Fitting a minibinder to a CARDB domain-containing protein

How do you cover a protein surface where aromatic rings and aliphatic side chains sit among charges, amides and exposed backbone? Burying the oily groups is generally favorable, but a polar group stripped of its water needs a new partner. That is the problem posed by a patch of strands and loops on our target, a CARDB domain-containing protein from Candidatus Micrarchaeota.

The target sequence: MTTFHISTKFYPIRLNAFMRNEVELTIEIENTGKEPLWTQCEVAVPAAVSLAADKEVERGRINVGIVNPNEIMTKKCKIYGSAKSYPDVYSIKLTVYGFGKDAAIVAREDKTVELRCERIR

The starting design, an 89-residue helical minibinder: NKPGKILSPDELRILFDLLRSNGFFRPLKKAVREAVKNGDPEIRLRRVSKVFAKLLKKNQPGLSKASAEEWGEGWSRTLLANADAVLRQ

Predicted structure:
Amino acid sequence: MTTFHISTKFYPIRLNAFMRNEVELTIEIENTGKEPLWTQCEVAVPAAVSLAADKEVERGRINVGIVNPNEIMTKKCKIYGSAKSYPDVYSIKLTVYGFGKDAAIVAREDKTVELRCERIR
Amino acid sequence: NKPGKILSPDELRILFDLLRSNGFFRPLKKAVREAVKNGDPEIRLRRVSKVFAKLLKKNQPGLSKASAEEWGEGWSRTLLANADAVLRQ
């Protein structure tokens, strides 16, 4: 039984290889449990891409806030390509933590999503 | 009423990272440091809870005052239950 339901999408759906460009990752997090949870999302990307423009950031945290039962929160972050971003299917790892009112971690949900990186012709 | 949870080292690391990413850790560490100088557990809790509730309302303005106070109290019980670890950071 899971406490979080995580949905994702990319805009655009592909990253262009070997150049500066970006995609926007939209993350929808639903609390399917019965209690409000203070929610944080950790994002991890491979070294060939970055969570920040013009510097190498492989891990980031998105503060979602307190999410009530059946509430859906939408967060966005950007994933940046560069001259070193070779063609591949990159694994983007999401980890969502839910903290109860006593600060105990009572929920964790992992999701891996794939980002296509392709050469422009 | 109930005491805060004693957290494992891994749970504390994750909690502290959350508090740092929200900009809450330094104010809360300071509040815990000052509060533990008082011997009365209820005064300790009240003082840390007040700081925490203010941080929550500022961070999430749509959160009701009652919710901010409830969450602030609950997390403050746990911060105080783990005060040695908090102050060591």

Every structure and binding outcome here comes from computation rather than experiment. Each step mutates the current lead, the best design so far, and only a predicted improvement replaces it.

Q: Would you keep the D17Q variant or drop it?

A: Either way; predicted binding hardly shifts. Asp17, on the binder's first helix, forms a salt bridge with target Arg61. Glutamine gives up the charge but still lies against that arginine and hydrogen bonds to it, which may be an even trade. The starting design remains the current lead.

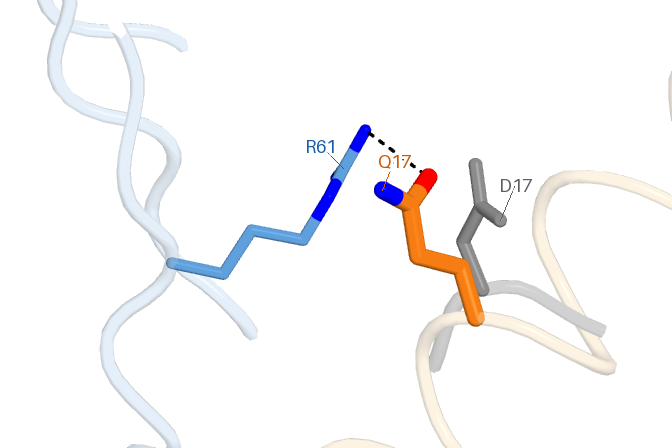
D17Q beside target Arg61, with the old side chain in gray, the new one in orange and the target in blue. The close-ups each come from a single predicted structure, whose polar contacts are dashed; the text counts only contacts that most of the models share.

Q: For the W71R variant, which way does binding move, if at all?

A: Downward: predicted binding deteriorates sharply. Trp71, on the binder's fourth helix, nestles against target Pro36, Leu37, Trp38, Ile66, Gly100 and Lys101. Arginine keeps only the packing against Lys101, while hydrogen bonding to the target backbone at Pro36, Phe99 and Gly100. Those bonds apparently cannot replace a broad aromatic surface, and tryptophan stays.

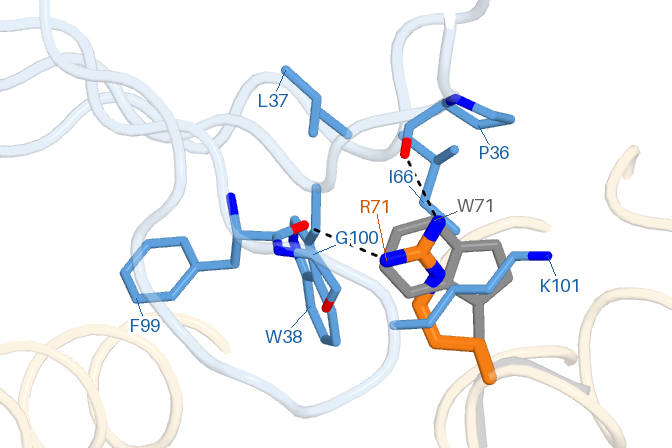
W71R among target Pro36, Leu37, Trp38, Ile66 and Lys101.

Q: Is binding preserved in the L18A+S21T variant?

A: Yes, essentially preserved in the prediction. On the first helix, Ala18 still touches target Trp38 and Phe99 but loses leucine's reach to Gln40. Thr21 keeps serine's hydrogen bond to target Gln40, loses its bonding to Asn63 and leans on Arg61. Binder Asn59 picks up a bond to target Asn63, perhaps compensating. Neither mutation is carried forward.

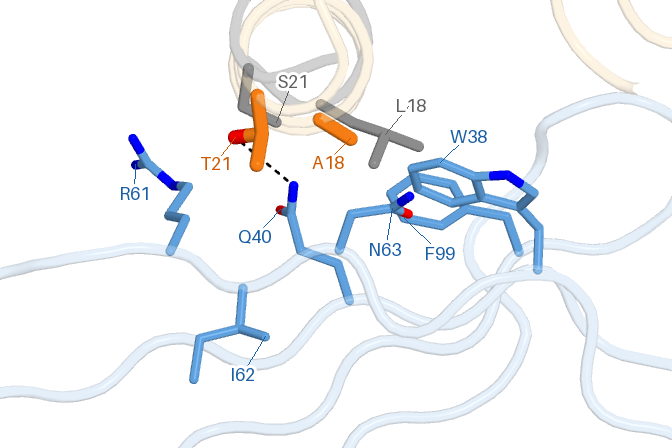
L18A+S21T with target Trp38, Gln40, Arg61, Asn63 and Phe99.

Q: Does F24I render the binder less effective at binding the target?

A: No; it is predicted to be about equally effective. Phe24, on the binder's second helix, rests against target Trp38, and isoleucine does the same. This contact seems not to require an aromatic ring. The current lead is unchanged.

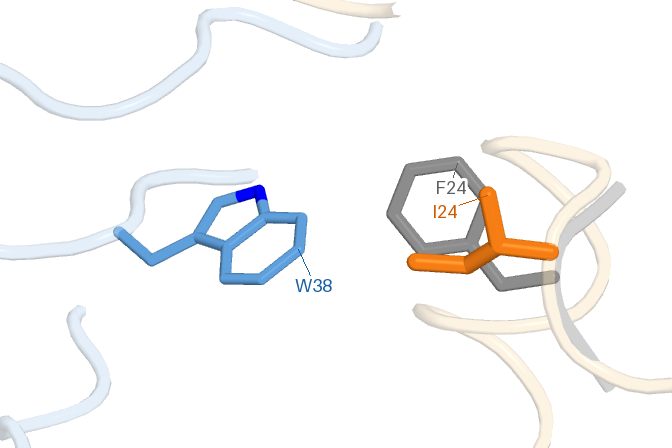
F24I next to target Trp38.

Q: Would you keep the I14L variant or drop it?

A: Keep it; predicted binding improves. Ile14, on the binder's first helix, meets target Tyr97, Phe99 and Ile105. Leucine holds on to Tyr97 and Ile105 only, while binder Gln60 settles against target Gly65 and Ile66. Leucine generally suits a helix better than the beta-branched isoleucine, which may help, though the local contacts do not explain the gain. I14L joins the current lead.

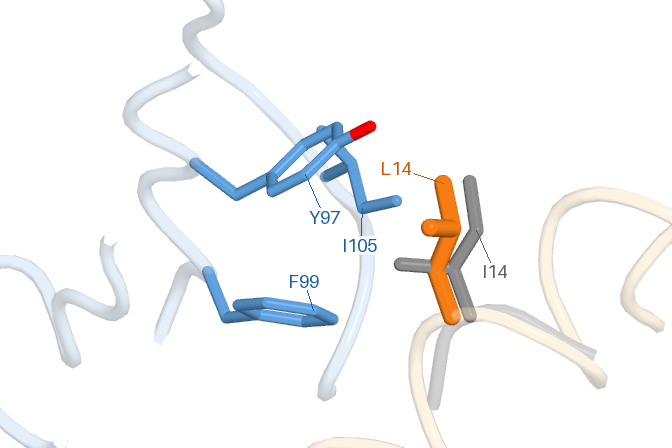
I14L with target Tyr97, Phe99 and Ile105.

Q: For L7R+W71M, what is the direction of any change in binding?

A: Downward: modelled binding falls a long way. Of the target residues that tryptophan covers, Met71 reaches only Ile66. In the binder's opening loop, Leu7 just grazes target Ala103, whereas Arg7 hydrogen bonds to the backbone of Asp102. Binder Ser21 and Asn22 also lose side-chain bonds to target Asn63. Given W71R, the missing ring is the likely culprit, but this step cannot separate the mutations. Both are discarded.

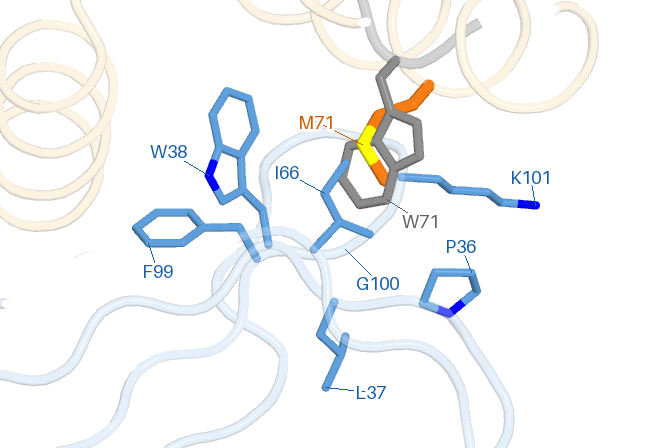
W71M among target Pro36, Trp38, Ile66 and Lys101.

Q: Does the S21Q+W75Y variant preserve binding?

A: Yes, computed binding is essentially preserved. On the fourth helix, Tyr75 does much of what tryptophan does, touching target Trp38, Lys101 and Ala103 and bonding to the Gly100 backbone, though it loses Phe99. Binder Gln21 turns its side-chain hydrogen bond toward the backbone of target Arg61 while staying in contact with Asn63. A second kind of aromatic ring seems serviceable at position 75, but the current lead stands.

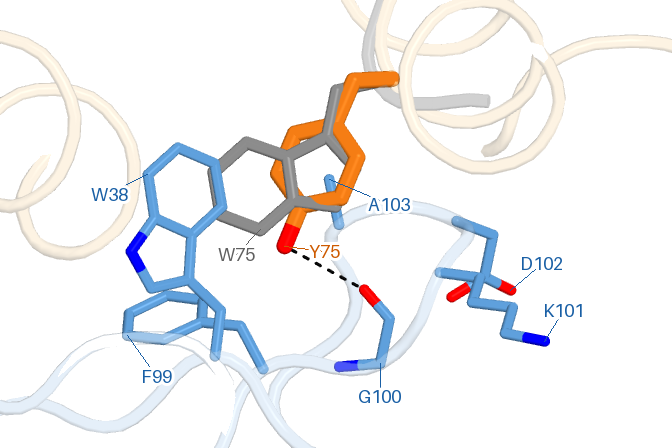
W75Y with target Trp38, Phe99, Gly100, Lys101 and Ala103.

Q: Does V86F make the binder less effective?

A: No; it is about equally effective in the model. Position 86 lies toward the end of the binder's fourth helix, where neither valine nor phenylalanine makes lasting contact with the target. The added ring presumably has nothing to grip, and it is not adopted.

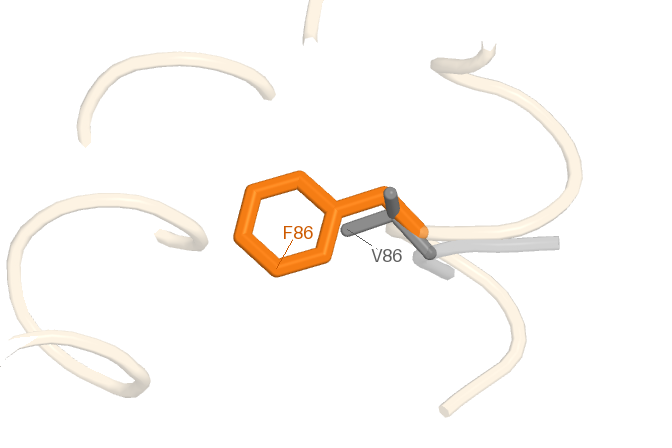
V86F, with no target residue near enough to draw.

Q: Would you keep L18V+W75N or drop it?

A: Drop it; predicted binding suffers. Binder Val18 retains leucine's target partners, Trp38, Gln40 and Phe99. Binder Asn75 bonds to the backbone of target Lys101 and touches Ala103, but gives up Trp38, Phe99 and the bond to Gly100. Binder Ser21 also lets go of target Asn63. Lost aromatic packing at position 75 is a plausible cause, although neither mutation is tested alone.

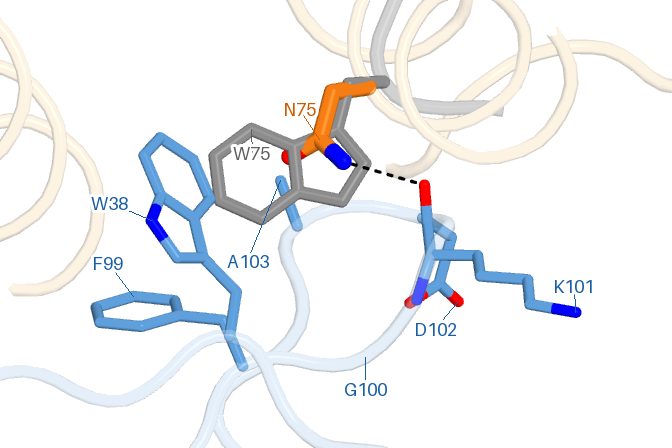
W75N with target Trp38, Phe99, Gly100, Lys101 and Ala103.

Q: In which direction, if any, does W71Y move binding?

A: Downward: binding is predicted to deteriorate. Tyrosine still lies against target Pro36, Ile66, Gly100 and Lys101 and adds hydrogen bonds to the target backbone, but it no longer packs against Leu37 or Trp38. The setback is milder than with arginine, suggesting that a smaller ring does part of the indole's job. The current lead keeps Trp71.

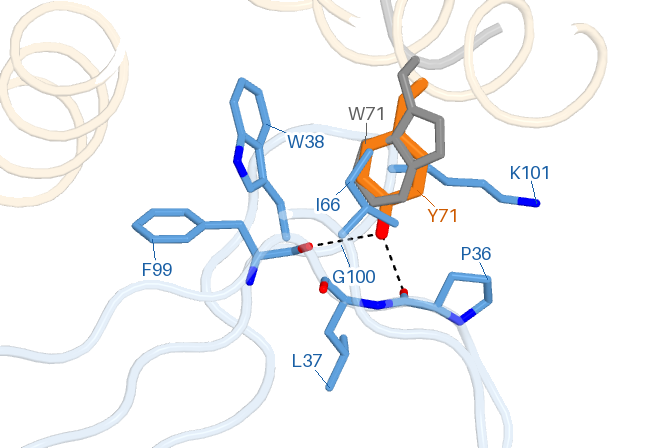
W71Y among target Pro36, Leu37, Trp38, Ile66 and Lys101.

Q: Is binding preserved in the L63E variant?

A: Yes, it is expected to be essentially preserved. Leu63 sits in a binder loop against target Ile66, and glutamate maintains that contact, perhaps through its methylene groups. Nearby, binder Gln60 loses its hold on target Gly65 and Ile66 at no evident net cost. The mutation is left behind.

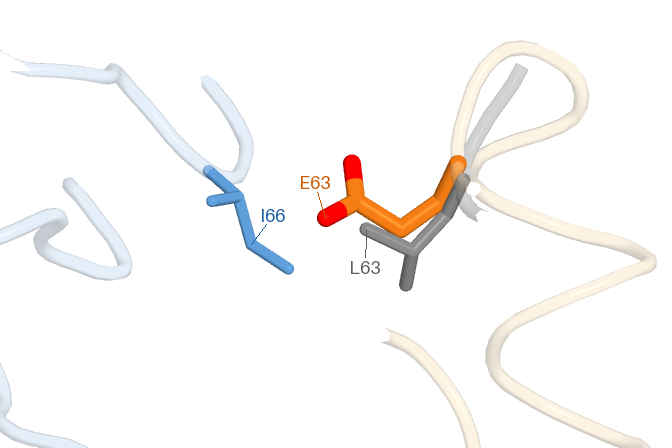
L63E beside target Ile66.

Q: Does L18W render the binder less effective?

A: Yes, less effective, according to the prediction. Tryptophan keeps leucine's contacts with target Trp38, Gln40 and Phe99 and extends to Thr39 and Tyr97. However, binder Leu14 loses target Tyr97 and Ile105, and binder Leu15 loses target Phe99. The big ring appears to gain its contacts by displacing its neighbors on the helix. Leucine stays.

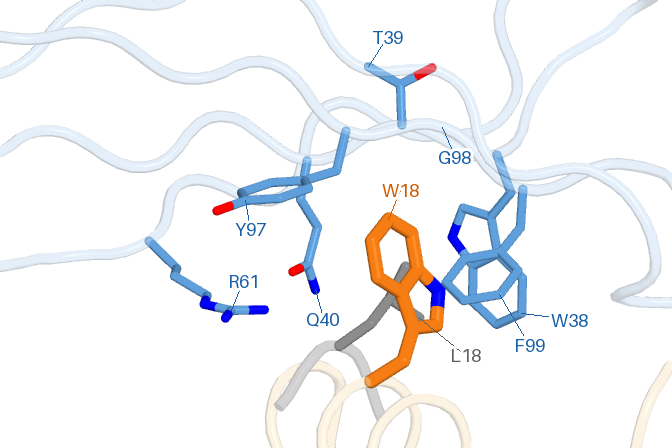
L18W with target Trp38, Thr39, Gln40, Tyr97 and Phe99.

Q: Would you keep the S21W variant or drop it?

A: Drop it; modelled binding suffers. Binder Ser21 hydrogen bonds to target Gln40 and Asn63, while tryptophan merely rests on Arg61. The tolerated variants with threonine or glutamine here each retain a bond to one of those amides, so losing both partners, or the sheer bulk of the ring, may be the trouble.

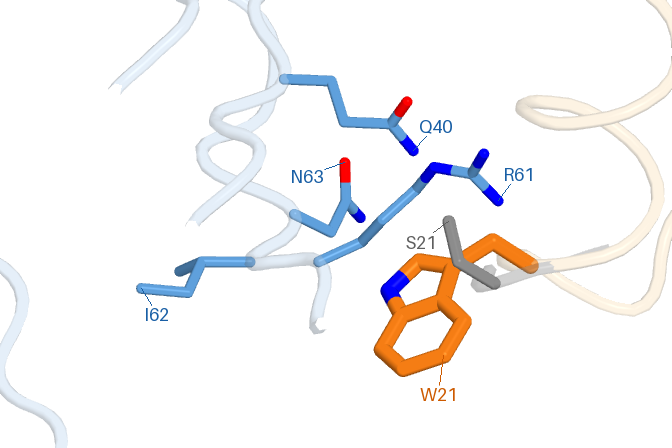
S21W with target Gln40, Arg61, Ile62 and Asn63.

Q: For the L14A variant, does binding move up, down or neither?

A: No directional change is predicted. Alanine loses target Tyr97 but keeps Ile105 and touches Phe99. Like leucine, it is comfortable in a helix, which fits the idea that helix preference matters more than size at binder position 14. The current lead retains Leu14.

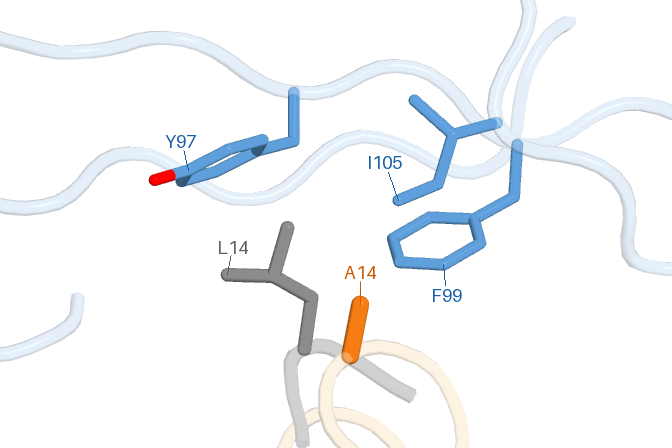
L14A with target Tyr97, Phe99 and Ile105.

Q: Is binding preserved in the D17N variant?

A: Preserved and improved, in the prediction. Asparagine stays against target Arg61 without aspartate's salt bridge, and no new contact accounts for the gain. Target Glu42 is nearby, so removing a negative charge might ease repulsion. Yet glutamine also removes it and brings no benefit in the starting design, so side-chain length or context would have to matter too. D17N joins I14L in the current lead.

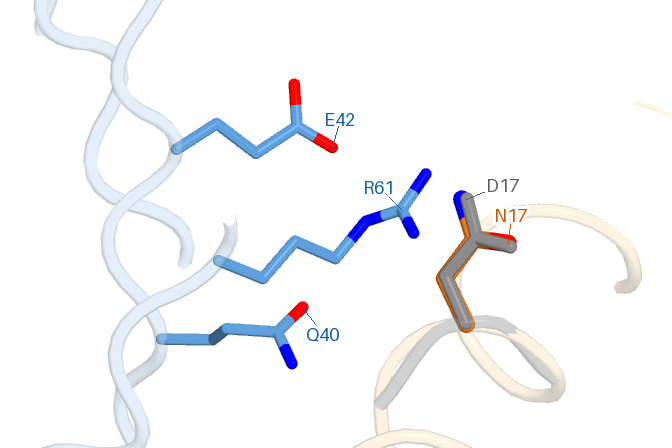
D17N with target Gln40, Glu42 and Arg61.

Q: Does L18F+F52M leave the binder less effective?

A: Yes, it is computed to be less effective. Binder Phe18 meets the same target residues as leucine, and Met52, on the binder's third helix, still touches target Trp38. Binder Asn17 and Asn22 lose their packing against target Arg61 and Asn63, respectively. Crowding at position 18 would echo L18W, but the methionine may share the blame. Neither mutation is kept.

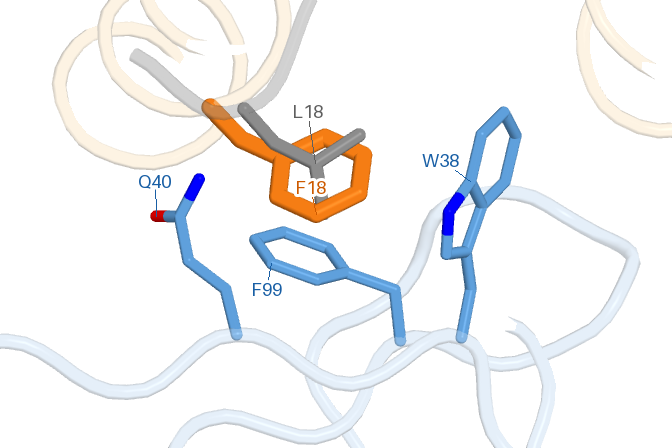
L18F with target Trp38, Gln40 and Phe99.

Q: Would you keep K5I+L7P or drop it?

A: Keep it; predicted binding improves. In the binder's opening loop, Ile5 lies against target Asp102 and Ala104 as lysine does, minus the salt bridge to Asp102. Binder Pro7 gives up leucine's faint touch on target Ala103. Elsewhere, binder Glu11, Leu19 and Trp71 gain contacts with target Ile105, Trp38 and Phe99, respectively, while binder Leu15 loses target Phe99. Proline may stiffen the loop and help reseat the binder, but the credit belongs to the pair, and both enter the current lead.

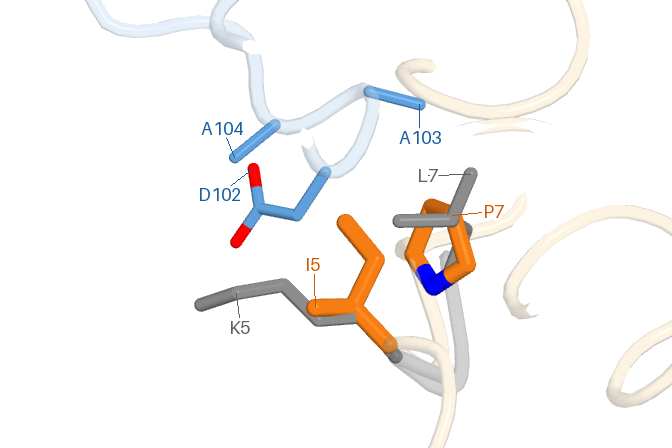
K5I+L7P with target Asp102, Ala103 and Ala104.

The best design overall carries K5I+L7P+I14L+D17N. It is predicted to bind far better than the start, and its interface is modelled with confidence.

Its sequence: NKPGIIPSPDELRLLFNLLRSNGFFRPLKKAVREAVKNGDPEIRLRRVSKVFAKLLKKNQPGLSKASAEEWGEGWSRTLLANADAVLRQ

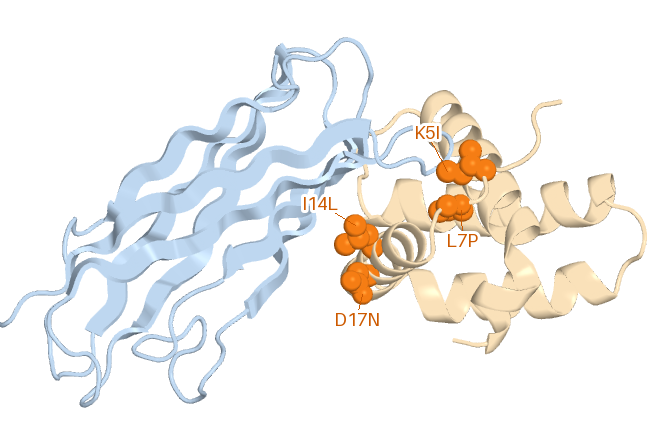
The whole final complex, with the target in pale blue, the binder in pale orange and side chains that differ from the start as orange spheres.

So what does this target want? The predictions favor broad aromatic cover over target Trp38 and the stretch from Phe99 to Ala103, supplied by binder Trp71 and Trp75. Position 71 does best with tryptophan: every variant replacing it fares worse, even with added hydrogen bonds. Position 75 appears to accept tyrosine but not asparagine, though that evidence comes from paired mutations. Binder Phe24, Phe52 and Leu56 complete the hydrophobic cover of target Trp38.

Along the binder's first helix, the predictions favor modest side chains: leucine or alanine at 14, asparagine at 17, an aliphatic residue such as leucine at 18, and a polar residue at 21 that can bond to target Gln40 or Asn63. In the opening loop they favor Ile5 together with Pro7. They argue against bulky rings at 18 and 21, and against protecting a salt bridge for its own sake, since the best design gives up those at positions 5 and 17.